Student: Which surface of the target, a DUF6922 domain-containing protein from Bacteroidota, does this nanobody cover? Here are the sequences.

Target: MAPKKNITSVFPNYLFWDVDINNLDVVQDYDFIIPLALYMTNKKTFETDIKRLEFFYTPSQIIKSLQKTKELISNEVCHLVATKYKVPVFFRFKVK

Starting nanobody: QVQLVESGGGLVQAGGSLRLSCAASGFTISTYLSAWYRQAPGKEREWVAAIYPKSGETRYADSVKGRFTISRDNAKNTVYLQMNSLKPEDTAVYYCNVLRFRSRSDRISYWGQGTQVTVSA

Tutor: It covers a hydrophobic patch of helices and loops around the target's Tyr14, Trp17, Phe32, Tyr39 and Met40, edged by acidic Asp18, Asp29, Asp31 and Glu71. Numbering is sequential along each chain, with no antibody scheme. Every structure here, and every gain, loss or tie, is computed rather than measured. Each trial modifies the template, meaning the best design so far.

Student: True or false: in the first trial, the nanobody's p.Arg100Asn changes binding very little.

Tutor: False; predicted binding deteriorates. Arg100, in CDR3, forms a salt bridge with the target's Asp18. Asparagine is shorter and neutral, so it cannot supply that charge pairing, a likely reason why the variant has no reliably modelled position on the target.

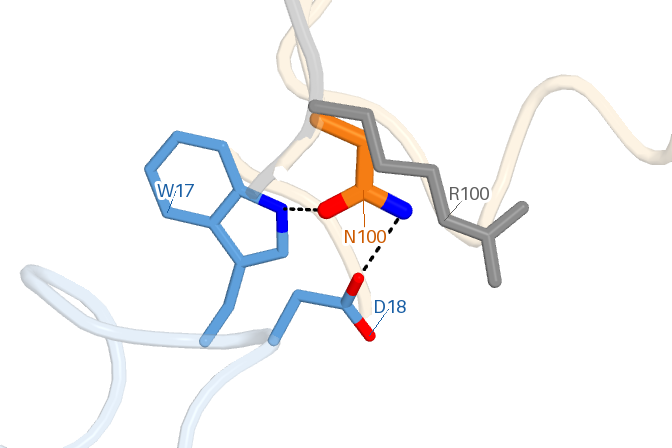
The site of p.Arg100Asn, with the old side chain gray, the new one orange, and target Trp17 and Asp18 blue. In every panel, a dashed line is a polar contact in that particular model; the discussion ignores those that don't recur across predictions.

Student: Tell me whether the variant with p.Tyr52Gly and p.Arg102Leu gains or loses affinity.

Tutor: It loses predicted affinity, and its placement becomes uncertain. Tyr52 in CDR2 rests against the target's Tyr14, Leu15 and Met40, whereas Arg102 in CDR3 only grazes Asp18 and Val19. Removing the ring seems the likelier cost, though neither substitution is tried alone.

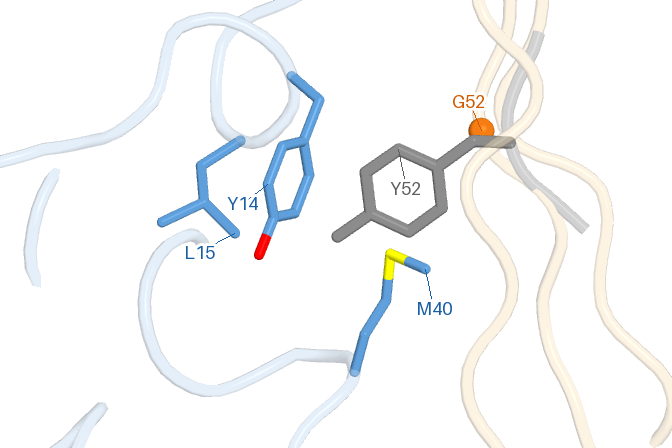
The p.Tyr52Gly substitution beside target Tyr14, Leu15 and Met40.

Student: Explain whether p.Phe101Pro gains or loses affinity compared with the template.

Tutor: It is predicted to lose affinity. Phe101 in CDR3 nestles among the target's Trp17, Phe32, Leu36 and Glu71. No dependable complex emerges with proline, which presumably fills less of that space and constrains the loop's backbone.

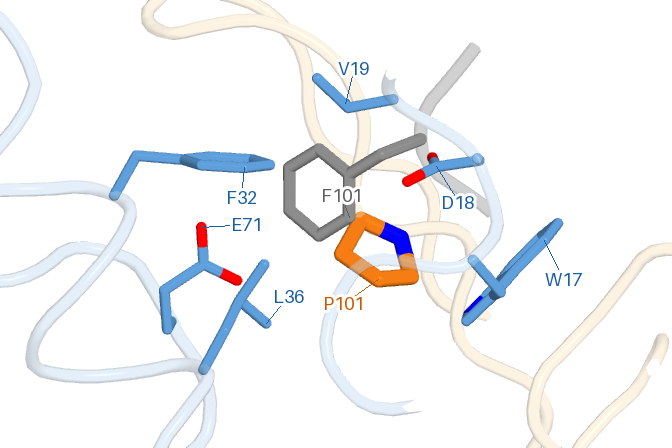
The p.Phe101Pro substitution among target Trp17, Phe32, Leu36 and Glu71.

Student: Do p.Thr31His and p.Tyr52Trp together strengthen the nanobody's hold?

Tutor: Yes, they strengthen predicted binding, and this becomes the template. Trp52 meets the same target residues as tyrosine, Tyr14, Leu15 and Met40, with a broader ring that may cover them better. In CDR1, Thr31 brushes Trp17 and Asp18, and His31 only Trp17. Elsewhere, the nanobody's Tyr37 reaches Met40, and its Arg59 gains a salt bridge with Asp49 while nearing the like-charged Arg52. Neither substitution can take sole credit.

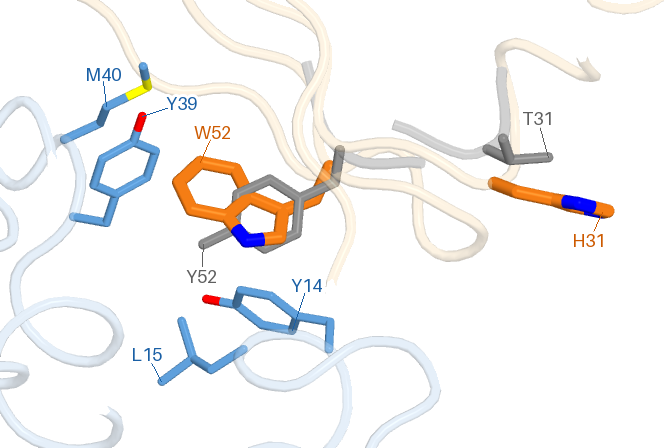
The p.Tyr52Trp and p.Thr31His substitutions, with target Tyr14, Leu15, Tyr39 and Met40.

Student: Suppose p.Trp52Asn and p.Arg59Val were introduced. What would happen to binding?

Tutor: It would be expected to weaken sharply, with no clear binding arrangement. Both sit in CDR2. Asparagine gives up Trp52's broad hydrophobic face, and valine cannot reproduce Arg59's salt bridge with the target's Asp49 and may not reach Thr45. Either loss could matter.

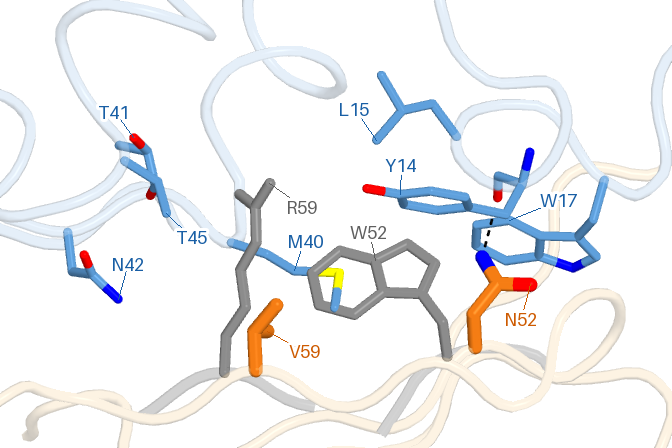
The p.Arg59Val and p.Trp52Asn substitutions near target Tyr14, Leu15, Met40 and Thr45.

Student: p.Leu33Tyr with p.Ala50Thr: keep or toss, binding-wise?

Tutor: Toss; predicted binding is far worse. Leu33 in CDR1 lies against the target's Trp17, Tyr39 and Met40, and Ala50 in CDR2 also meets Met40. Both replacements add bulk and a hydroxyl, which this greasy spot may not accommodate, but the variant's position is too uncertain to tell.

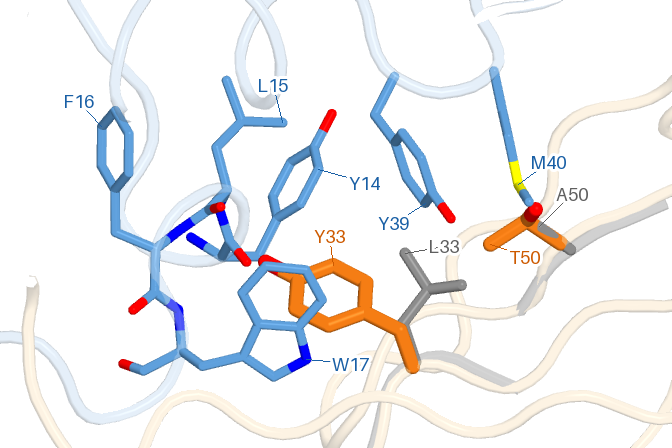
The p.Leu33Tyr and p.Ala50Thr variant laid onto the template's pose, near target Trp17, Tyr39 and Met40.

Student: True or false: p.Leu33Phe with p.Glu57Ser changes binding very little.

Tutor: False; predicted binding deteriorates greatly, and no trustworthy complex results. Phenylalanine keeps position 33 hydrophobic but enlarges it, while serine shortens Glu57, a CDR2 residue leaning on the target's Tyr14. Crowding or lost contact could be responsible; this pair cannot distinguish them.

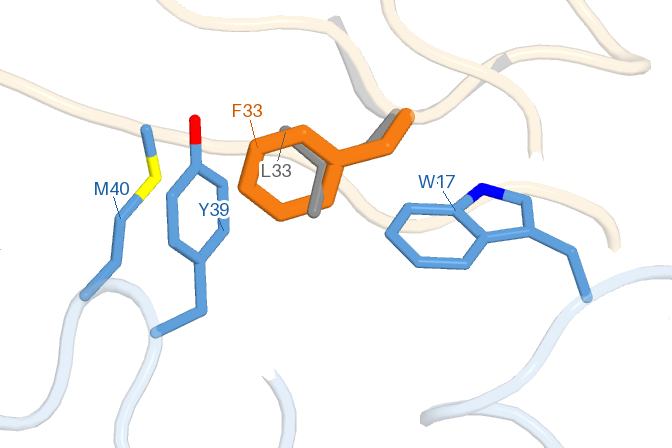
The p.Leu33Phe substitution laid onto the template's pose, beside target Trp17, Tyr39 and Met40.

Student: Tell me whether the variant with p.Leu33Ile and p.Arg100His gains or loses affinity.

Tutor: It loses a great deal of predicted affinity and has no settled placement. Isoleucine branches nearer the backbone than leucine and may fit the target's Trp17, Tyr39 and Met40 less well. Histidine, shorter than arginine and mostly neutral, probably forfeits the salt bridge with Asp18.

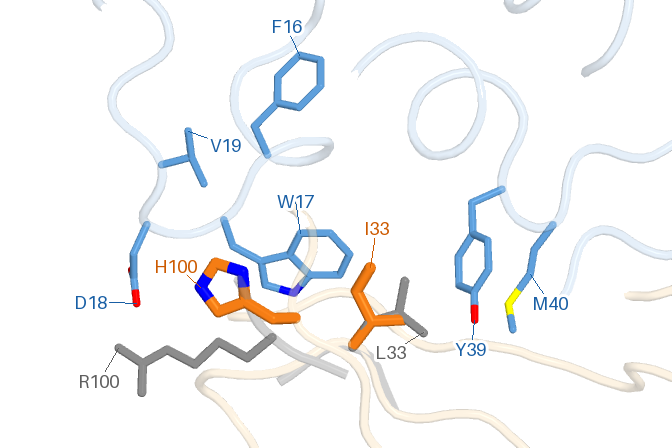
The p.Leu33Ile and p.Arg100His variant laid onto the template's pose, near target Trp17, Asp18, Tyr39 and Met40.

Student: Explain whether p.Ile29Phe gains or loses affinity compared with the template.

Tutor: It gains predicted affinity and is carried forward. The contacts don't explain why: neither residue at this CDR1 position steadily touches the target, and the nanobody's Glu44 and Trp52 actually lose touch with Phe93 and Leu15, respectively. The ring might support the loop from within, but that is conjecture.

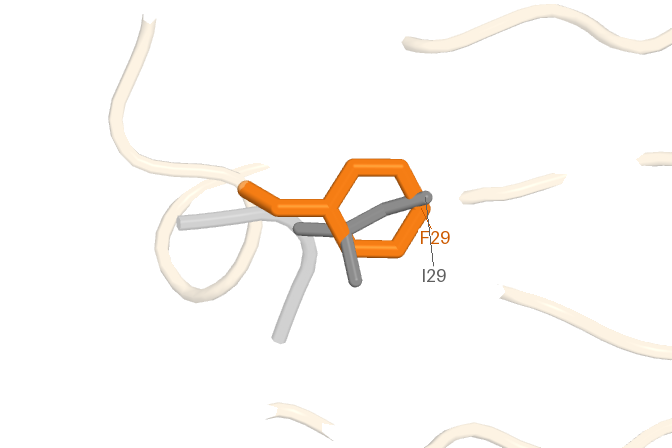
The p.Ile29Phe substitution, with no target residue close enough to be drawn.

Student: Do p.Leu33Phe and p.Ala35Thr together strengthen the nanobody's hold?

Tutor: Yes, predicted binding strengthens greatly, and both enter the template. Leu33 at this stage contacts the target's Trp17 and Tyr39; Phe33 also reaches Met40. Nearby in CDR1, Thr35 presses against Met40, which alanine only skims. Trp52 regains Leu15, and Phe101 gains a backbone hydrogen bond with Asp18. Fuller packing around Met40 plausibly helps. So Phe33 can be accommodated, and its earlier showing may reflect p.Glu57Ser or the absence of Phe29 and Thr35.

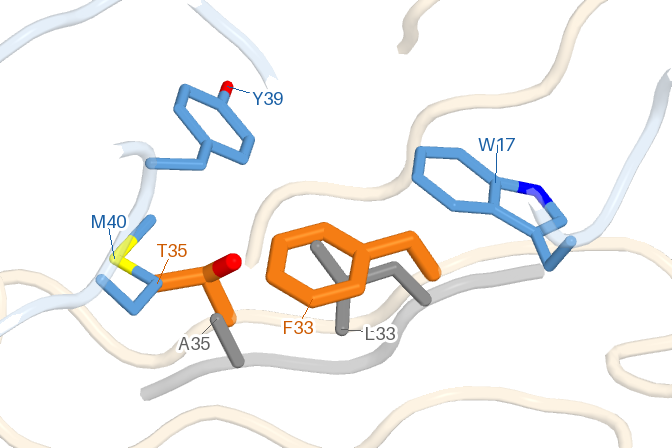
The p.Leu33Phe and p.Ala35Thr substitutions beside target Trp17, Tyr39 and Met40.

Student: Suppose p.Phe33Leu and p.Arg104Tyr were introduced. What would happen?

Tutor: Binding would be expected to weaken. Leu33 gives up the target's Met40, and Trp52 slips off Leu15. Arg104 in CDR3 lies along Asp29 and Phe32 and forms salt bridges with Asp29 and Asp31. Tyrosine turns instead to Val19, Asn23 and Leu24, hydrogen-bonding to Asn23's backbone. Those new contacts apparently don't cover the combined losses.

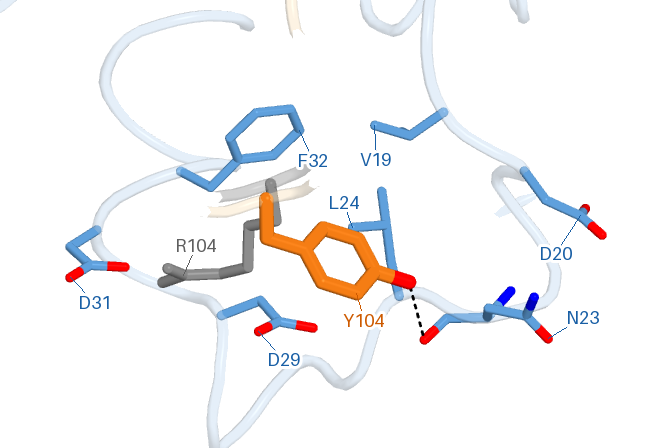
The p.Arg104Tyr substitution among target Val19, Asn23, Leu24, Asp29, Asp31 and Phe32.

Student: p.Phe33Ser with p.Glu57Phe: keep or toss?

Tutor: Toss; predicted binding worsens drastically, leaving no credible docked arrangement. Small, polar serine probably leaves a gap against the target's Trp17, Tyr39 and Met40. Phenylalanine also replaces a flexible acid with a bulky ring beside Tyr14, and its share of the loss is unknown.

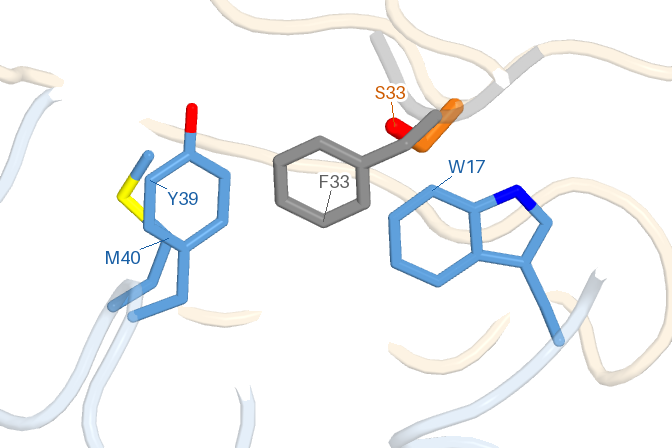
The p.Phe33Ser substitution laid onto the template's pose, beside target Trp17, Tyr39 and Met40.

Student: True or false: p.Trp52Tyr with p.Arg104Met changes binding very little.

Tutor: True, in the prediction, so the template stays. Tyr52 retains the target's Tyr14, Leu15 and Trp17, but loses Met40 and tryptophan's hydrogen bond to the Tyr14 backbone. Met104 drops the salt bridges yet still lies along Asp29 and Phe32, and adds Leu24. The nanobody's Arg59 trades Thr45 and Asp49 for packing against Tyr14. This suggests that a long nonpolar chain can stand in at 104, although opposing effects could be cancelling.

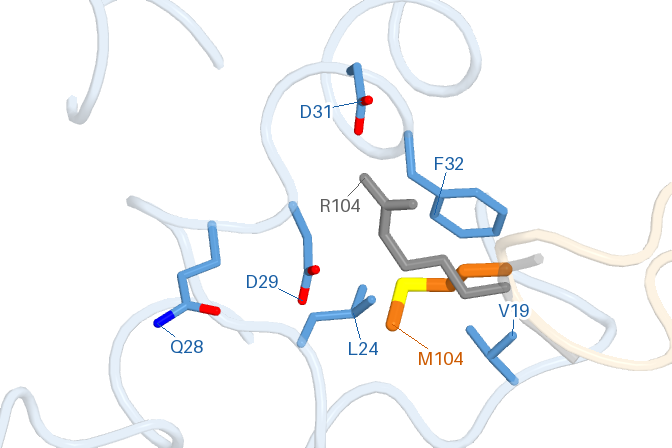
The p.Arg104Met substitution near target Leu24, Asp29, Asp31 and Phe32.

Student: Tell me whether the variant with p.Arg100Asn and p.Phe101Arg gains or loses affinity.

Tutor: It loses predicted affinity. Asn100 hardly reaches the target's Trp17 and Asp18. Arg101 takes over the Asp18 salt bridge, adds another with Glu71 and still meets Phe32, but abandons Trp17 and Leu36. The nanobody's His31 and Lys54 also lose backbone-mediated hydrogen bonds with Trp17, and Tyr37 leaves Leu72. Moving the charge along the loop seems a poor exchange for the aromatic ring.

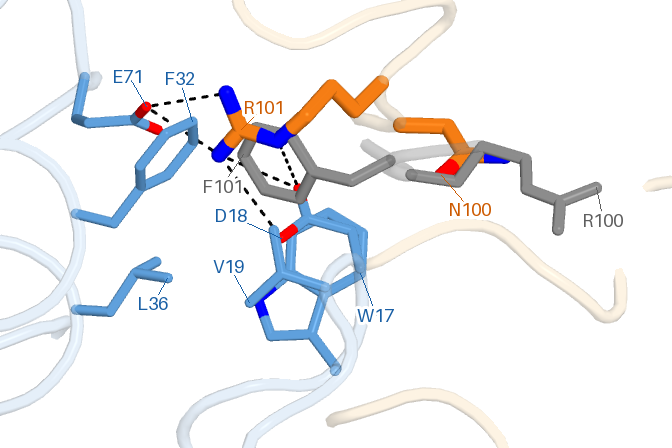
The p.Phe101Arg and p.Arg100Asn substitutions among target Trp17, Asp18, Phe32, Leu36 and Glu71.

Student: Explain whether p.Leu99Phe gains or loses affinity compared with the template.

Tutor: It loses predicted affinity by a wide margin. At this CDR3 position, both residues contact the target's Trp17 and Tyr39. The nanobody's Tyr37 loses Leu72, while Phe101 gains packing against Asp18 and Arg104 a hydrogen bond to Asn23's backbone. These shifts hardly explain so large a drop; perhaps the rigid ring crowds a space suited to leucine.

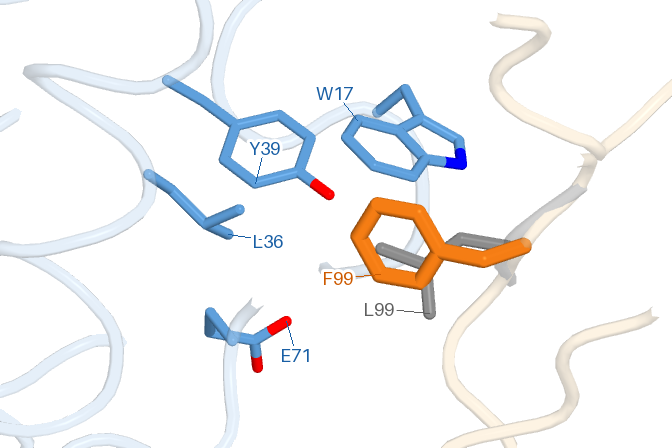
The p.Leu99Phe substitution beside target Trp17, Leu36, Tyr39 and Glu71.

Student: Do p.Phe33Ile and p.Arg104Ile together strengthen the nanobody's hold?

Tutor: No, predicted binding gets much weaker. Ile33 keeps the target's Trp17 but loses Tyr39 and Met40. Ile104 lacks arginine's salt bridges and touches Leu24, Asp29 and Phe32, just as methionine does in the neutral trial. That points toward position 33 as the larger cost, without isolating it.

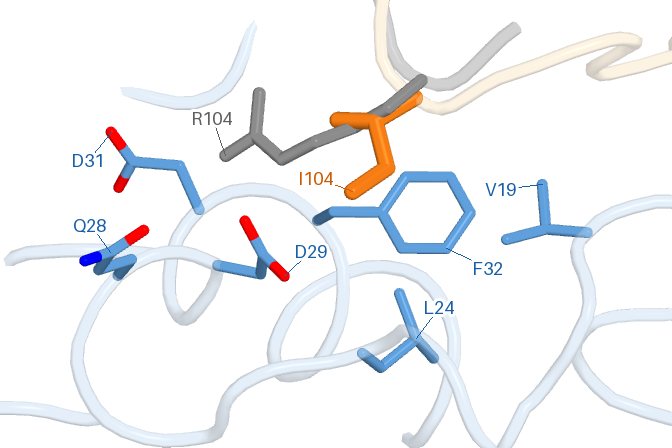
The p.Arg104Ile substitution near target Leu24, Asp29, Asp31 and Phe32.

Student: Which design comes out best overall?

Tutor: The template carrying p.Ile29Phe, p.Thr31His, p.Leu33Phe, p.Ala35Thr and p.Tyr52Trp. It is predicted to bind far better than the starting nanobody, with a confidently modelled interface.

Its sequence is: QVQLVESGGGLVQAGGSLRLSCAASGFTFSHYFSTWYRQAPGKEREWVAAIWPKSGETRYADSVKGRFTISRDNAKNTVYLQMNSLKPEDTAVYYCNVLRFRSRSDRISYWGQGTQVTVSA

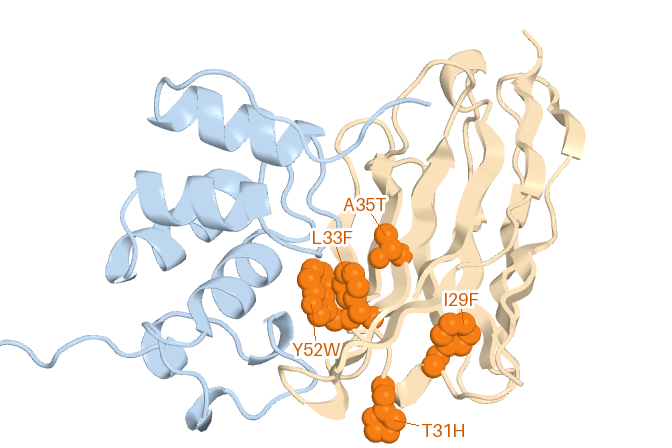
The whole final complex, with the target pale blue, the nanobody pale orange, and side chains that differ from the start as orange spheres.

Student: What does this target want from a binder?

Tutor: The predictions favor close-fitting hydrophobic coverage of its Trp17, Tyr39 and Met40. On the nanobody, that means phenylalanine at 33 together with threonine at 35, and leucine at 99. They also favor a large aromatic at 52 against the target's Tyr14 and Leu15, and phenylalanine at 101 against Trp17, Phe32 and Leu36. Phenylalanine at 29 helps without steady target contact.

At the rim, they favor keeping the nanobody's Arg100 opposite Asp18. Arg59 and Glu57 are prudent to retain, though neither is changed alone. Position 104 looks more flexible, taking arginine or possibly methionine.

They disfavor glycine or asparagine at 52, proline at 101 and phenylalanine at 99. Serine, isoleucine and tyrosine at 33 also fare badly, though always alongside another substitution. Above all, avoid trading the snug hydrophobic center for extra salt bridges or bulk.